Scientist: The target is a lipocalin-like domain-containing protein from Pseudomonadota, or possibly one domain of it: MVSSPWVGRWQGPEGTYLEITGGPGTYSVTVQNLDGPRSFNAKAGTDTLVFERDGVLETIHAGSGPETGMKWLADKRDCLIVKTGEGYCRD

The starting design is a 92-residue minibinder: MTQKEEMEALKAELRALVAANAPLPGLSSDIQVVKNYILDFLQDAKENGEYPDAELQEEFEKIKGMHRRLKAKILAHARRVRARRLGLPPNQ

Folding the sequences together gives this model.
């Protein structure tokens, strides 16, 4: 893993989450949204995790709540961000 | 109808549109973002309460605009899939 602290569950609004399991060479990313959880194989990059979702390579990076662009998350400090509008936080 | 009630309706409509027209592989990212903004609005409204009306109205209108544009894309995709099954040009 780019970082073992990323392993576990990261919370979004209304019960959404992003969960990272596994380890070096075999990470898995699970994203729960309105339509139930979906899991993807992920690979570590430079300070990132990369997975493919519906033909698009998505890159997860660490950041703060304001960087998510999501109002409910704006006061969180420790977040994983897929893109503006899709973030998951612990604090 | 309150903004919260209208946002709940947009949530339900988006879920129904996606369910009726899946798979939507070219729209997955757009769908995820709109879902997240709707859920973000609902959670924030539930927990924080007293925001200035103008600020809530601006965020509400932004999300409605995003939802409207996404709905149009989903329906256009559905028309293309139907036309393809019927052997018609893609823009019918």
């Amino acid at each position: 893993m780019v970082s073992s602290p990323w392993v576990g569950r990261w919370q979004g609004p209304e019960g959404t989450y992003l969960e990272i399991t596994g380890g070096p060479g075999t990470y898995s990313v699970t994203v729960q949204n309105l339509d139930g959880p979906r899991s993807f194989n992920a690979k570590a990059g430079t300070d990132t995790l990369v997975f493919e979702r519906d033909g698009v390579l998505e890159t997860i990076h660490a950041g703060s709540g304001p960087e998510t662009g999501m109002k409910w998350l704006a006061d969180k400090r420790d977040c994983l961000i897929v893109k503006t509008g899709e973030g998951y936080c612990r604090d | 109808m309150t903004q919260k009630e209208e946002m709940e309706a947009l949530k339900a409509e988006l879920r129904a549109l996606v369910a009726a027209n899946a798979p939507l592989p070219g729209l997955s990212s757009d769908i995820q973002v709109v879902k997240n903004y709707i859920l973000d609005f609902l959670q924030d409204a539930k927990e924080n309460g007293e925001y200035p009306d103008a600020e809530l109205q601006e965020e509400f209108e932004k999300i409605k605009g995003m939802h409207r544009r996404l709905k149009a894309k989903i329906l256009a995709h559905a028309r293309r899939v139907r036309a393809r099954r019927l052997g018609l040009p893609p823009n019918q």

Where do they meet?

Colleague: Mostly along the binder's second helix, with help from its first. The target offers loops carrying Glu14, Leu34, Asp35, Asp54 and Gly85, strand residues such as Pro13 and Lys83, and helical Lys71 and Trp72. All structures and binding changes here are computed predictions, with nothing measured.

Scientist: What happens with the binder replacements Arg15 to Gln and Lys46 to Leu?

Colleague: They are expected to hurt. Arg15, in the first helix, touches the target's Leu34 and forms a salt bridge with its Asp35, while Lys46, in the second, pairs with the target's Glu14. The variant has no reliable placement, but losing both positive charges is a plausible cause.

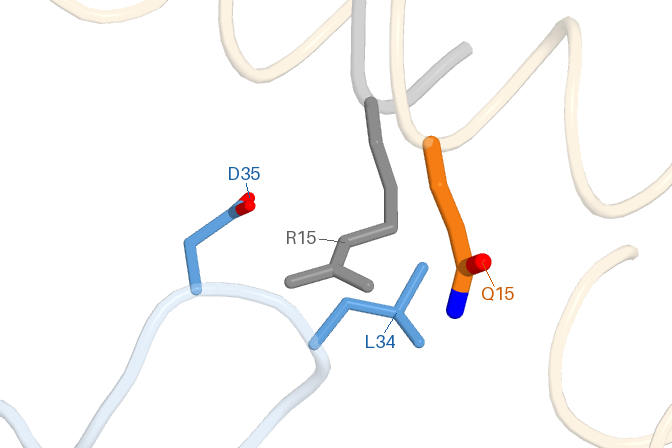
Arg15 to Gln near the target's Leu34 and Asp35, with the old side chain gray, the new one orange and target residues blue. Here and below, any dashes link polar atoms that lie close in one sampled model; some don't hold up in repeat predictions, and the text doesn't count them.

Scientist: And Asp40 to Lys with Glu55 to Leu?

Colleague: Computed binding goes down, and the pose is uncertain. Asp40, in the second helix, hydrogen-bonds to the backbone of the target's Lys71 and Trp72. Lysine probably cannot accept those bonds and may repel Lys71. Glu55, in the third helix, only grazes that residue to begin with.

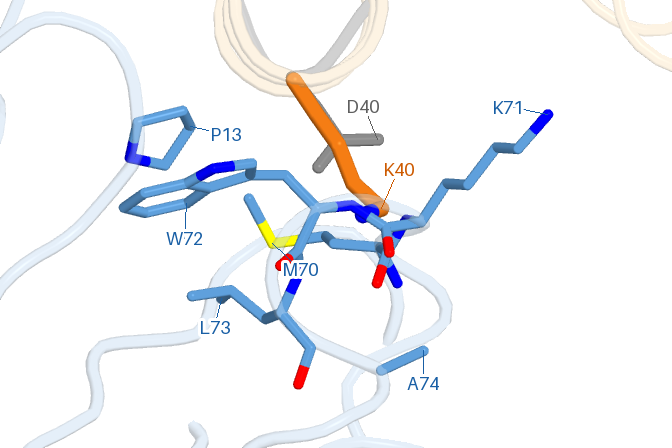
Asp40 to Lys beside the target's Met70, Lys71 and Trp72.

Scientist: What about Gln43 to Asp and Glu47 to Lys?

Colleague: The modelled interface deteriorates. Both original second-helix residues lie against the target's Trp72; Glu47 hydrogen-bonds to it, and Gln43 to the backbone of the target's Glu14. With no dependable new pose, I can only suggest that each new charge sits too near a like charge on the target.

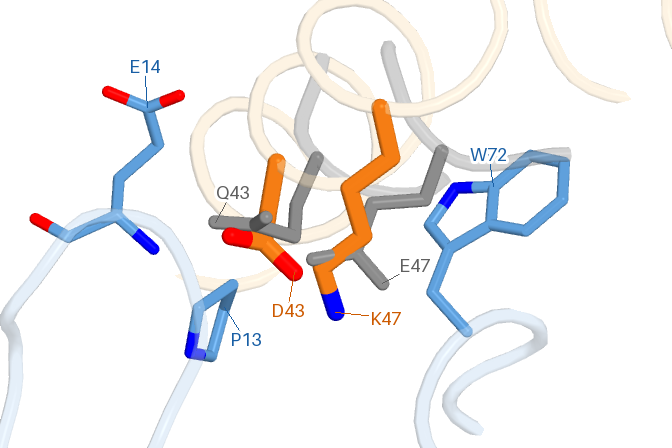
Gln43 to Asp and Glu47 to Lys by the target's Pro13, Glu14 and Trp72.

Scientist: How do Lys35 to Phe and Asp44 to Glu fare?

Colleague: Computed binding goes up, making this the best design so far. In the second helix, Phe35 gives up lysine's salt bridge with the target's Asp35 but rests against its Asn33 and Leu34. The longer Glu44 stays on the target's Lys71 and Trp72 and adds a hydrogen bond to the Trp72 backbone. Either gain could outweigh the binder's Lys11 and Leu39 losing touch with Leu34.

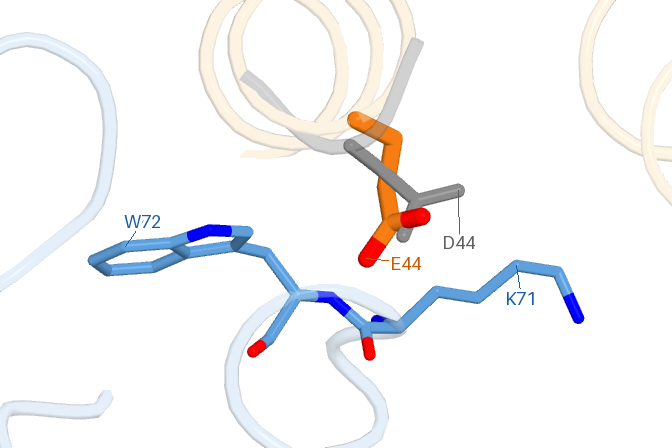
Asp44 to Glu beside the target's Lys71 and Trp72.

Scientist: Building on that, what of Val18 to Ile and Leu42 to Phe?

Colleague: They are expected to hurt badly. Val18, in the first helix, meets the target's Leu34, and Leu42, in the second, meets its Glu14. Extra bulk may crowd either spot, though the variant cannot be placed with confidence.

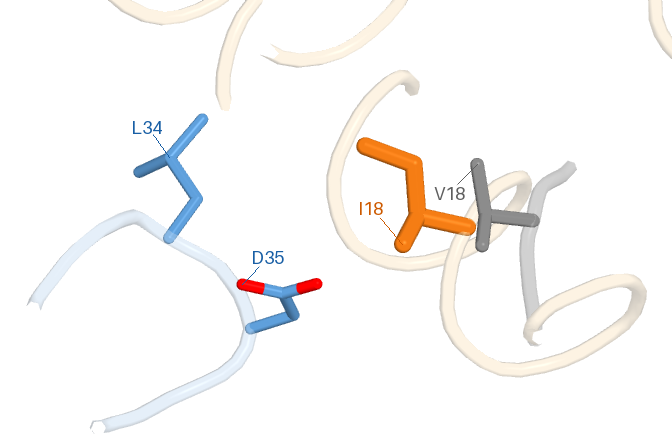
Val18 to Ile near the target's Leu34 and Asp35.

Scientist: And Ala22 to Arg with Gln43 to His?

Colleague: The modelled interface improves, so both carry forward. Loop residue Ala22 has no steady contact, and Arg22 only brushes the target's Leu34 to Gly36. His43 keeps the target's Trp72 but loses glutamine's contacts with Pro13 and Glu14. The pose shifts: the binder's Lys11 and Arg15 gain salt bridges to Glu14 and its Leu14 reaches Leu34, while its Ser28 leaves the target's Asp54. That rearrangement may explain the gain.

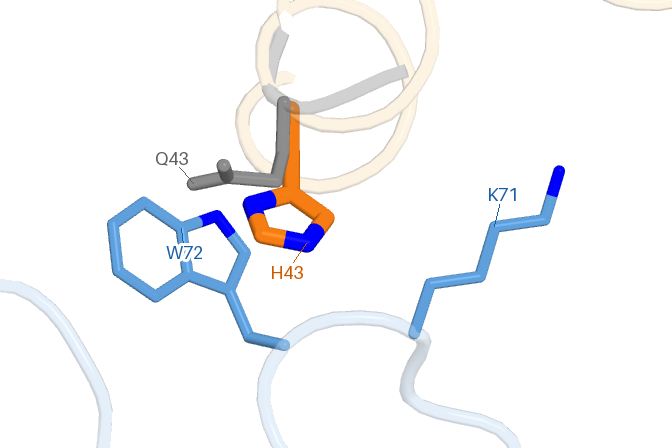
Gln43 to His beside the target's Lys71 and Trp72.

Scientist: From there, what do Arg15 to His and Leu24 to Glu do?

Colleague: Computed binding drops sharply. His15 still touches the target's Leu34 but loses the salt bridge to Glu14, presumably being too short and mostly uncharged. In the loop, Leu24 skims the target's Asp54, whereas Glu24 holds no contact. The binder's Ser28 also loses a hydrogen bond to the target's Arg38.

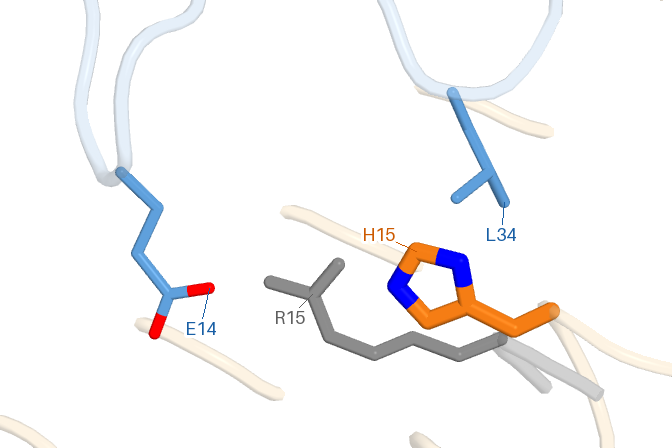
Arg15 to His by the target's Glu14 and Leu34.

Scientist: What about Pro25 to Thr and Ile31 to Leu?

Colleague: The modelled interface deteriorates greatly, leaving no trustworthy pose. Pro25 rests on the target's Asp54 and may stiffen its own loop. Ile31, in the second helix, lies against the target's Leu34, where side-chain shape could matter as well as hydrophobicity.

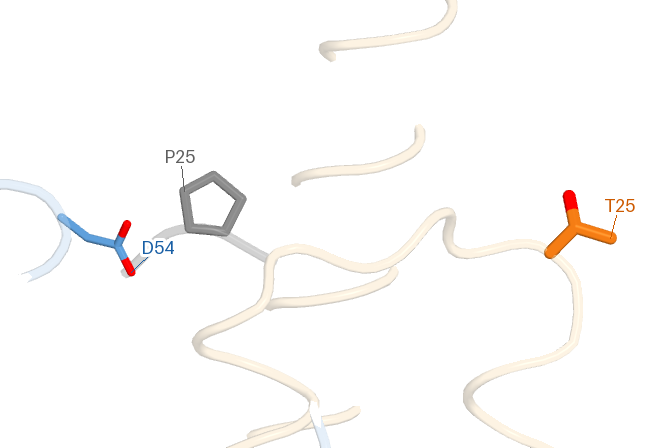
Pro25 to Thr near the target's Asp54.

Scientist: And Gly26 to Arg with Asn36 to Val?

Colleague: A large fall in computed binding follows, and the placement is doubtful. The backbone of loop residue Gly26 hydrogen-bonds to the target's Asp54, in a conformation that may need glycine. Asn36, in the second helix, touches the target's Met70 and bonds to its Gly85 backbone, which a valine side chain cannot do.

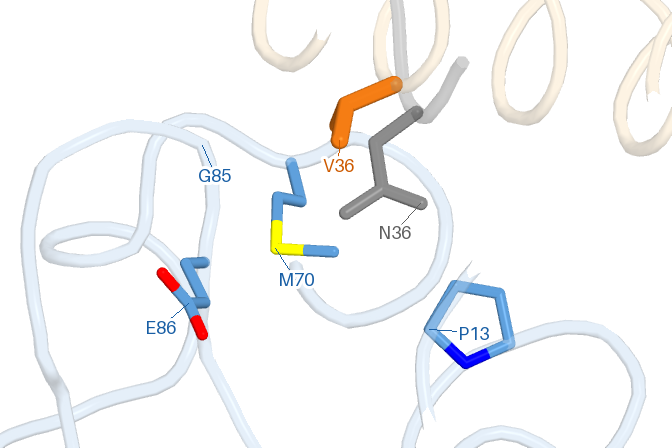
Asn36 to Val near the target's Met70, Gly85 and Glu86.

Scientist: How about Phe35 to Glu and Asp40 to Asn?

Colleague: They are expected to hurt severely. No firm pose emerges, but Glu35 would put a charge where phenylalanine covers the target's Leu34. Asn40 keeps aspartate's shape without its charge, probably weakening the bonds to the backbone of the target's Lys71 and Trp72.

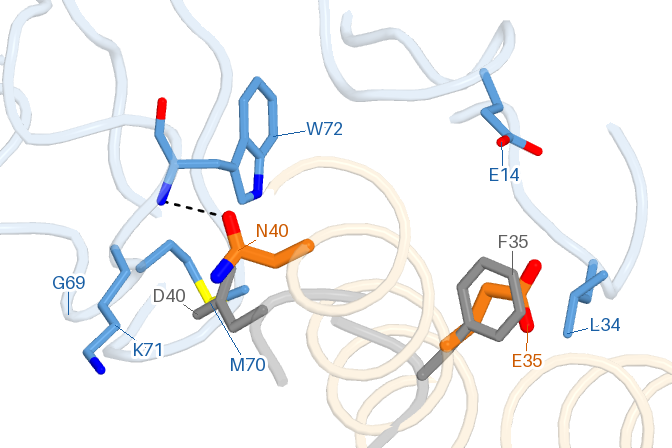
Phe35 to Glu and Asp40 to Asn with the target's Glu14, Leu34, Lys71 and Trp72.

Scientist: What comes of Ser28 to Ala and Leu39 to Met?

Colleague: Computed binding goes down steeply. Ser28, early in the second helix, hydrogen-bonds to the target's Asp35 and Arg38; alanine lacks the hydroxyl and hardly reaches them. Further along, Met39 still meets the target's Glu14 and Trp72 but loses leucine's contact with Pro13 and backbone bond to Trp72. Either loss could be responsible.

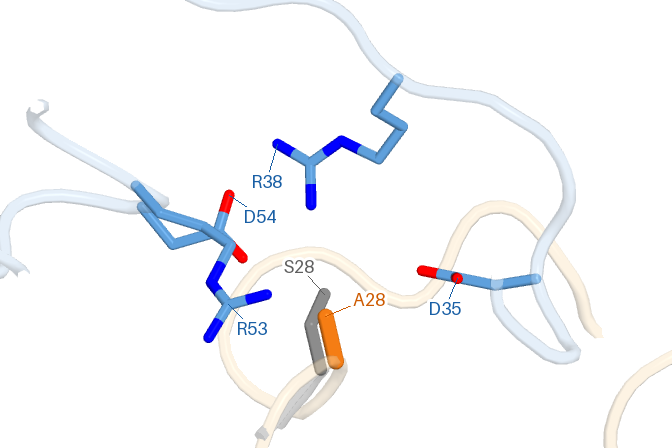
Ser28 to Ala among the target's Asp35, Arg38, Arg53 and Asp54.

Scientist: And Val18 to Met with Phe35 to Asp?

Colleague: The modelled interface deteriorates markedly, which the contacts don't explain. Met18 keeps valine's target partners, Leu34 and Asp35, and the binder's new Asp35 still touches Leu34. I suspect an acid is a poor substitute for a ring on that hydrophobic side chain, with target acids nearby.

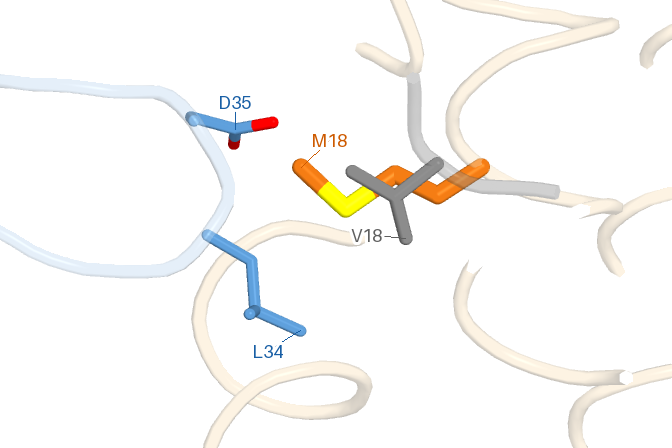
Val18 to Met beside the target's Leu34 and Asp35.

Scientist: What if Val18 to Ile comes with Ile31 to Glu?

Colleague: That pair is expected to hurt greatly, and its pose is unresolved. Both original residues sit on the target's Leu34, where burying glutamate would likely be costly. Ile18 appears in two unfavorable pairs, but its own effect is unknown.

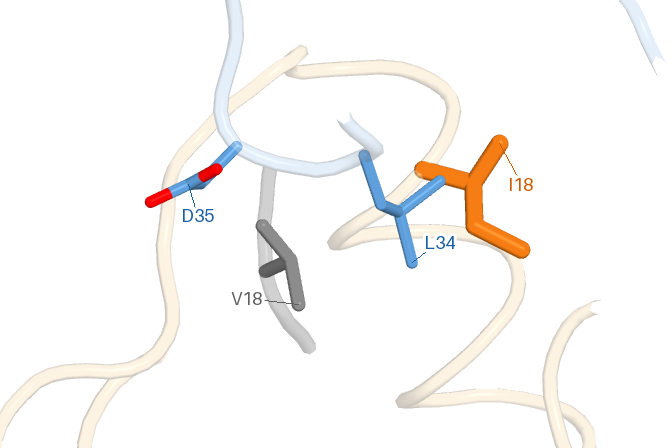
Val18 to Ile with the target's Leu34 and Asp35.

Scientist: How do Gln32 to Asn and Tyr37 to Ser fare?

Colleague: Computed binding goes down. Both are in the second helix. Asn32 hydrogen-bonds to the target's Asn33 but loses glutamine's contact with Glu86 and bond to the Leu34 backbone. Ser37 loses tyrosine's faint contact around the target's Gly85. Shorter reach may be the cause, despite new contacts with the target's Glu14 elsewhere.

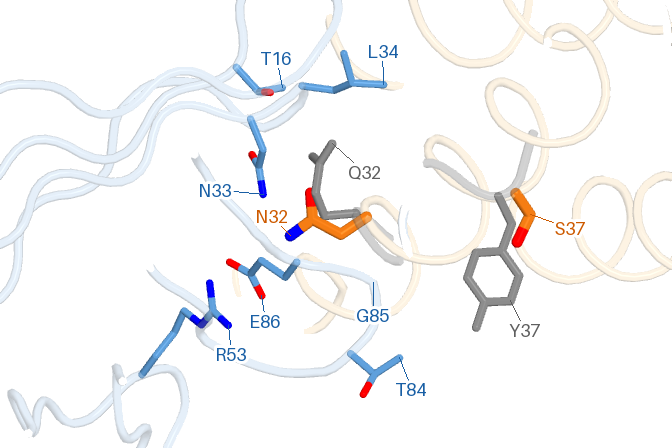
Gln32 to Asn and Tyr37 to Ser near the target's Asn33, Leu34, Gly85 and Glu86.

Scientist: And Ser28 to Val with Val33 to Leu?

Colleague: The modelled interface deteriorates substantially. Val28 loses serine's bonds to the target's Asp35 and Arg38, as alanine does, which points to the hydroxyl. In the same helix, Leu33 gives up valine's contacts with the target's Lys83 and Gly85. A new salt bridge from the binder's Arg22 to Asp35 apparently cannot compensate.

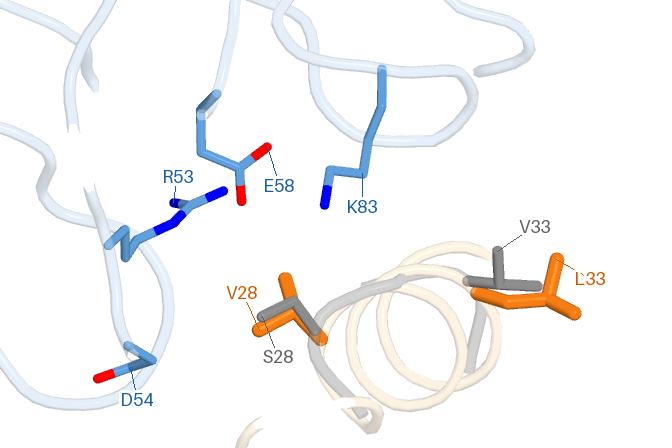
Ser28 to Val and Val33 to Leu near the target's Arg53, Asp54 and Lys83.

Scientist: What about Gln32 to Tyr and Val33 to Ile?

Colleague: They are expected to help, and both are kept. Tyr32 retains the target's Asn33 and Glu86, extends to Val31 and Asp35, and trades the Leu34 backbone bond for one to Asp35. Ile33 loses valine's contacts, so the ring is the likelier contributor, though this round cannot separate them. The binder's Arg22 also gains a bond to the target's Gly36 backbone, while its Asn36 loses the one to Gly85.

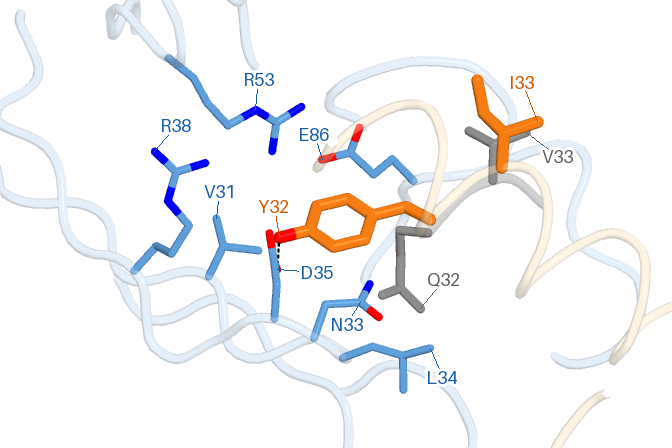
Gln32 to Tyr and Val33 to Ile near the target's Val31, Asn33, Asp35 and Glu86.

Scientist: Which design is best overall?

Colleague: That one, with Arg22, Tyr32, Ile33, Phe35, His43 and Glu44. Its predicted binding is far better than the start's, and its modelled interface is confident. Its sequence is: MTQKEEMEALKAELRALVAANRPLPGLSSDIYIVFNYILDFLHEAKENGEYPDAELQEEFEKIKGMHRRLKAKILAHARRVRARRLGLPPNQ

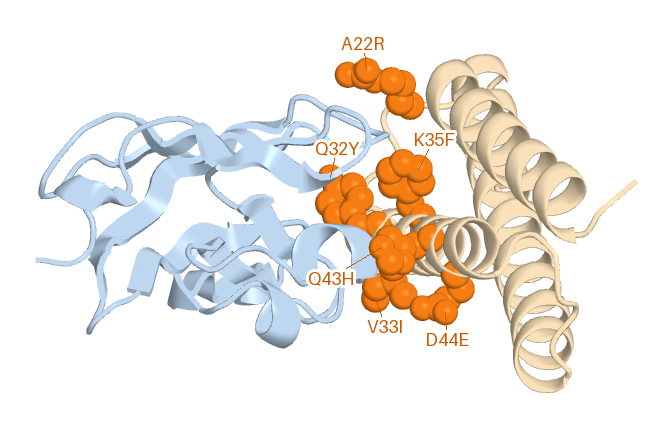
The final complex, with the target pale blue, the binder pale orange and side chains that differ from the start as orange spheres.

Scientist: So what does this target want from a binder?

Colleague: The predictions favor surrounding the target's Leu34 with the binder's hydrophobic Leu14, Val18, Ile31 and Phe35, and meeting its Glu14 with long, positive Lys11 and Arg15. They favor a small hydroxyl at binder position 28 for the target's Asp35 and Arg38, and a large polar aromatic at 32. The target's Lys71 and Trp72 suit acids at binder positions 40 and 44, with histidine at 43 and leucine at 39.

They disfavor acids against Leu34, removing the charge at binder position 15 or 40, nonpolar side chains at 28, and disturbing the binder's Pro25 and Gly26. Because every replacement comes in a pair, each single-position preference remains an inference.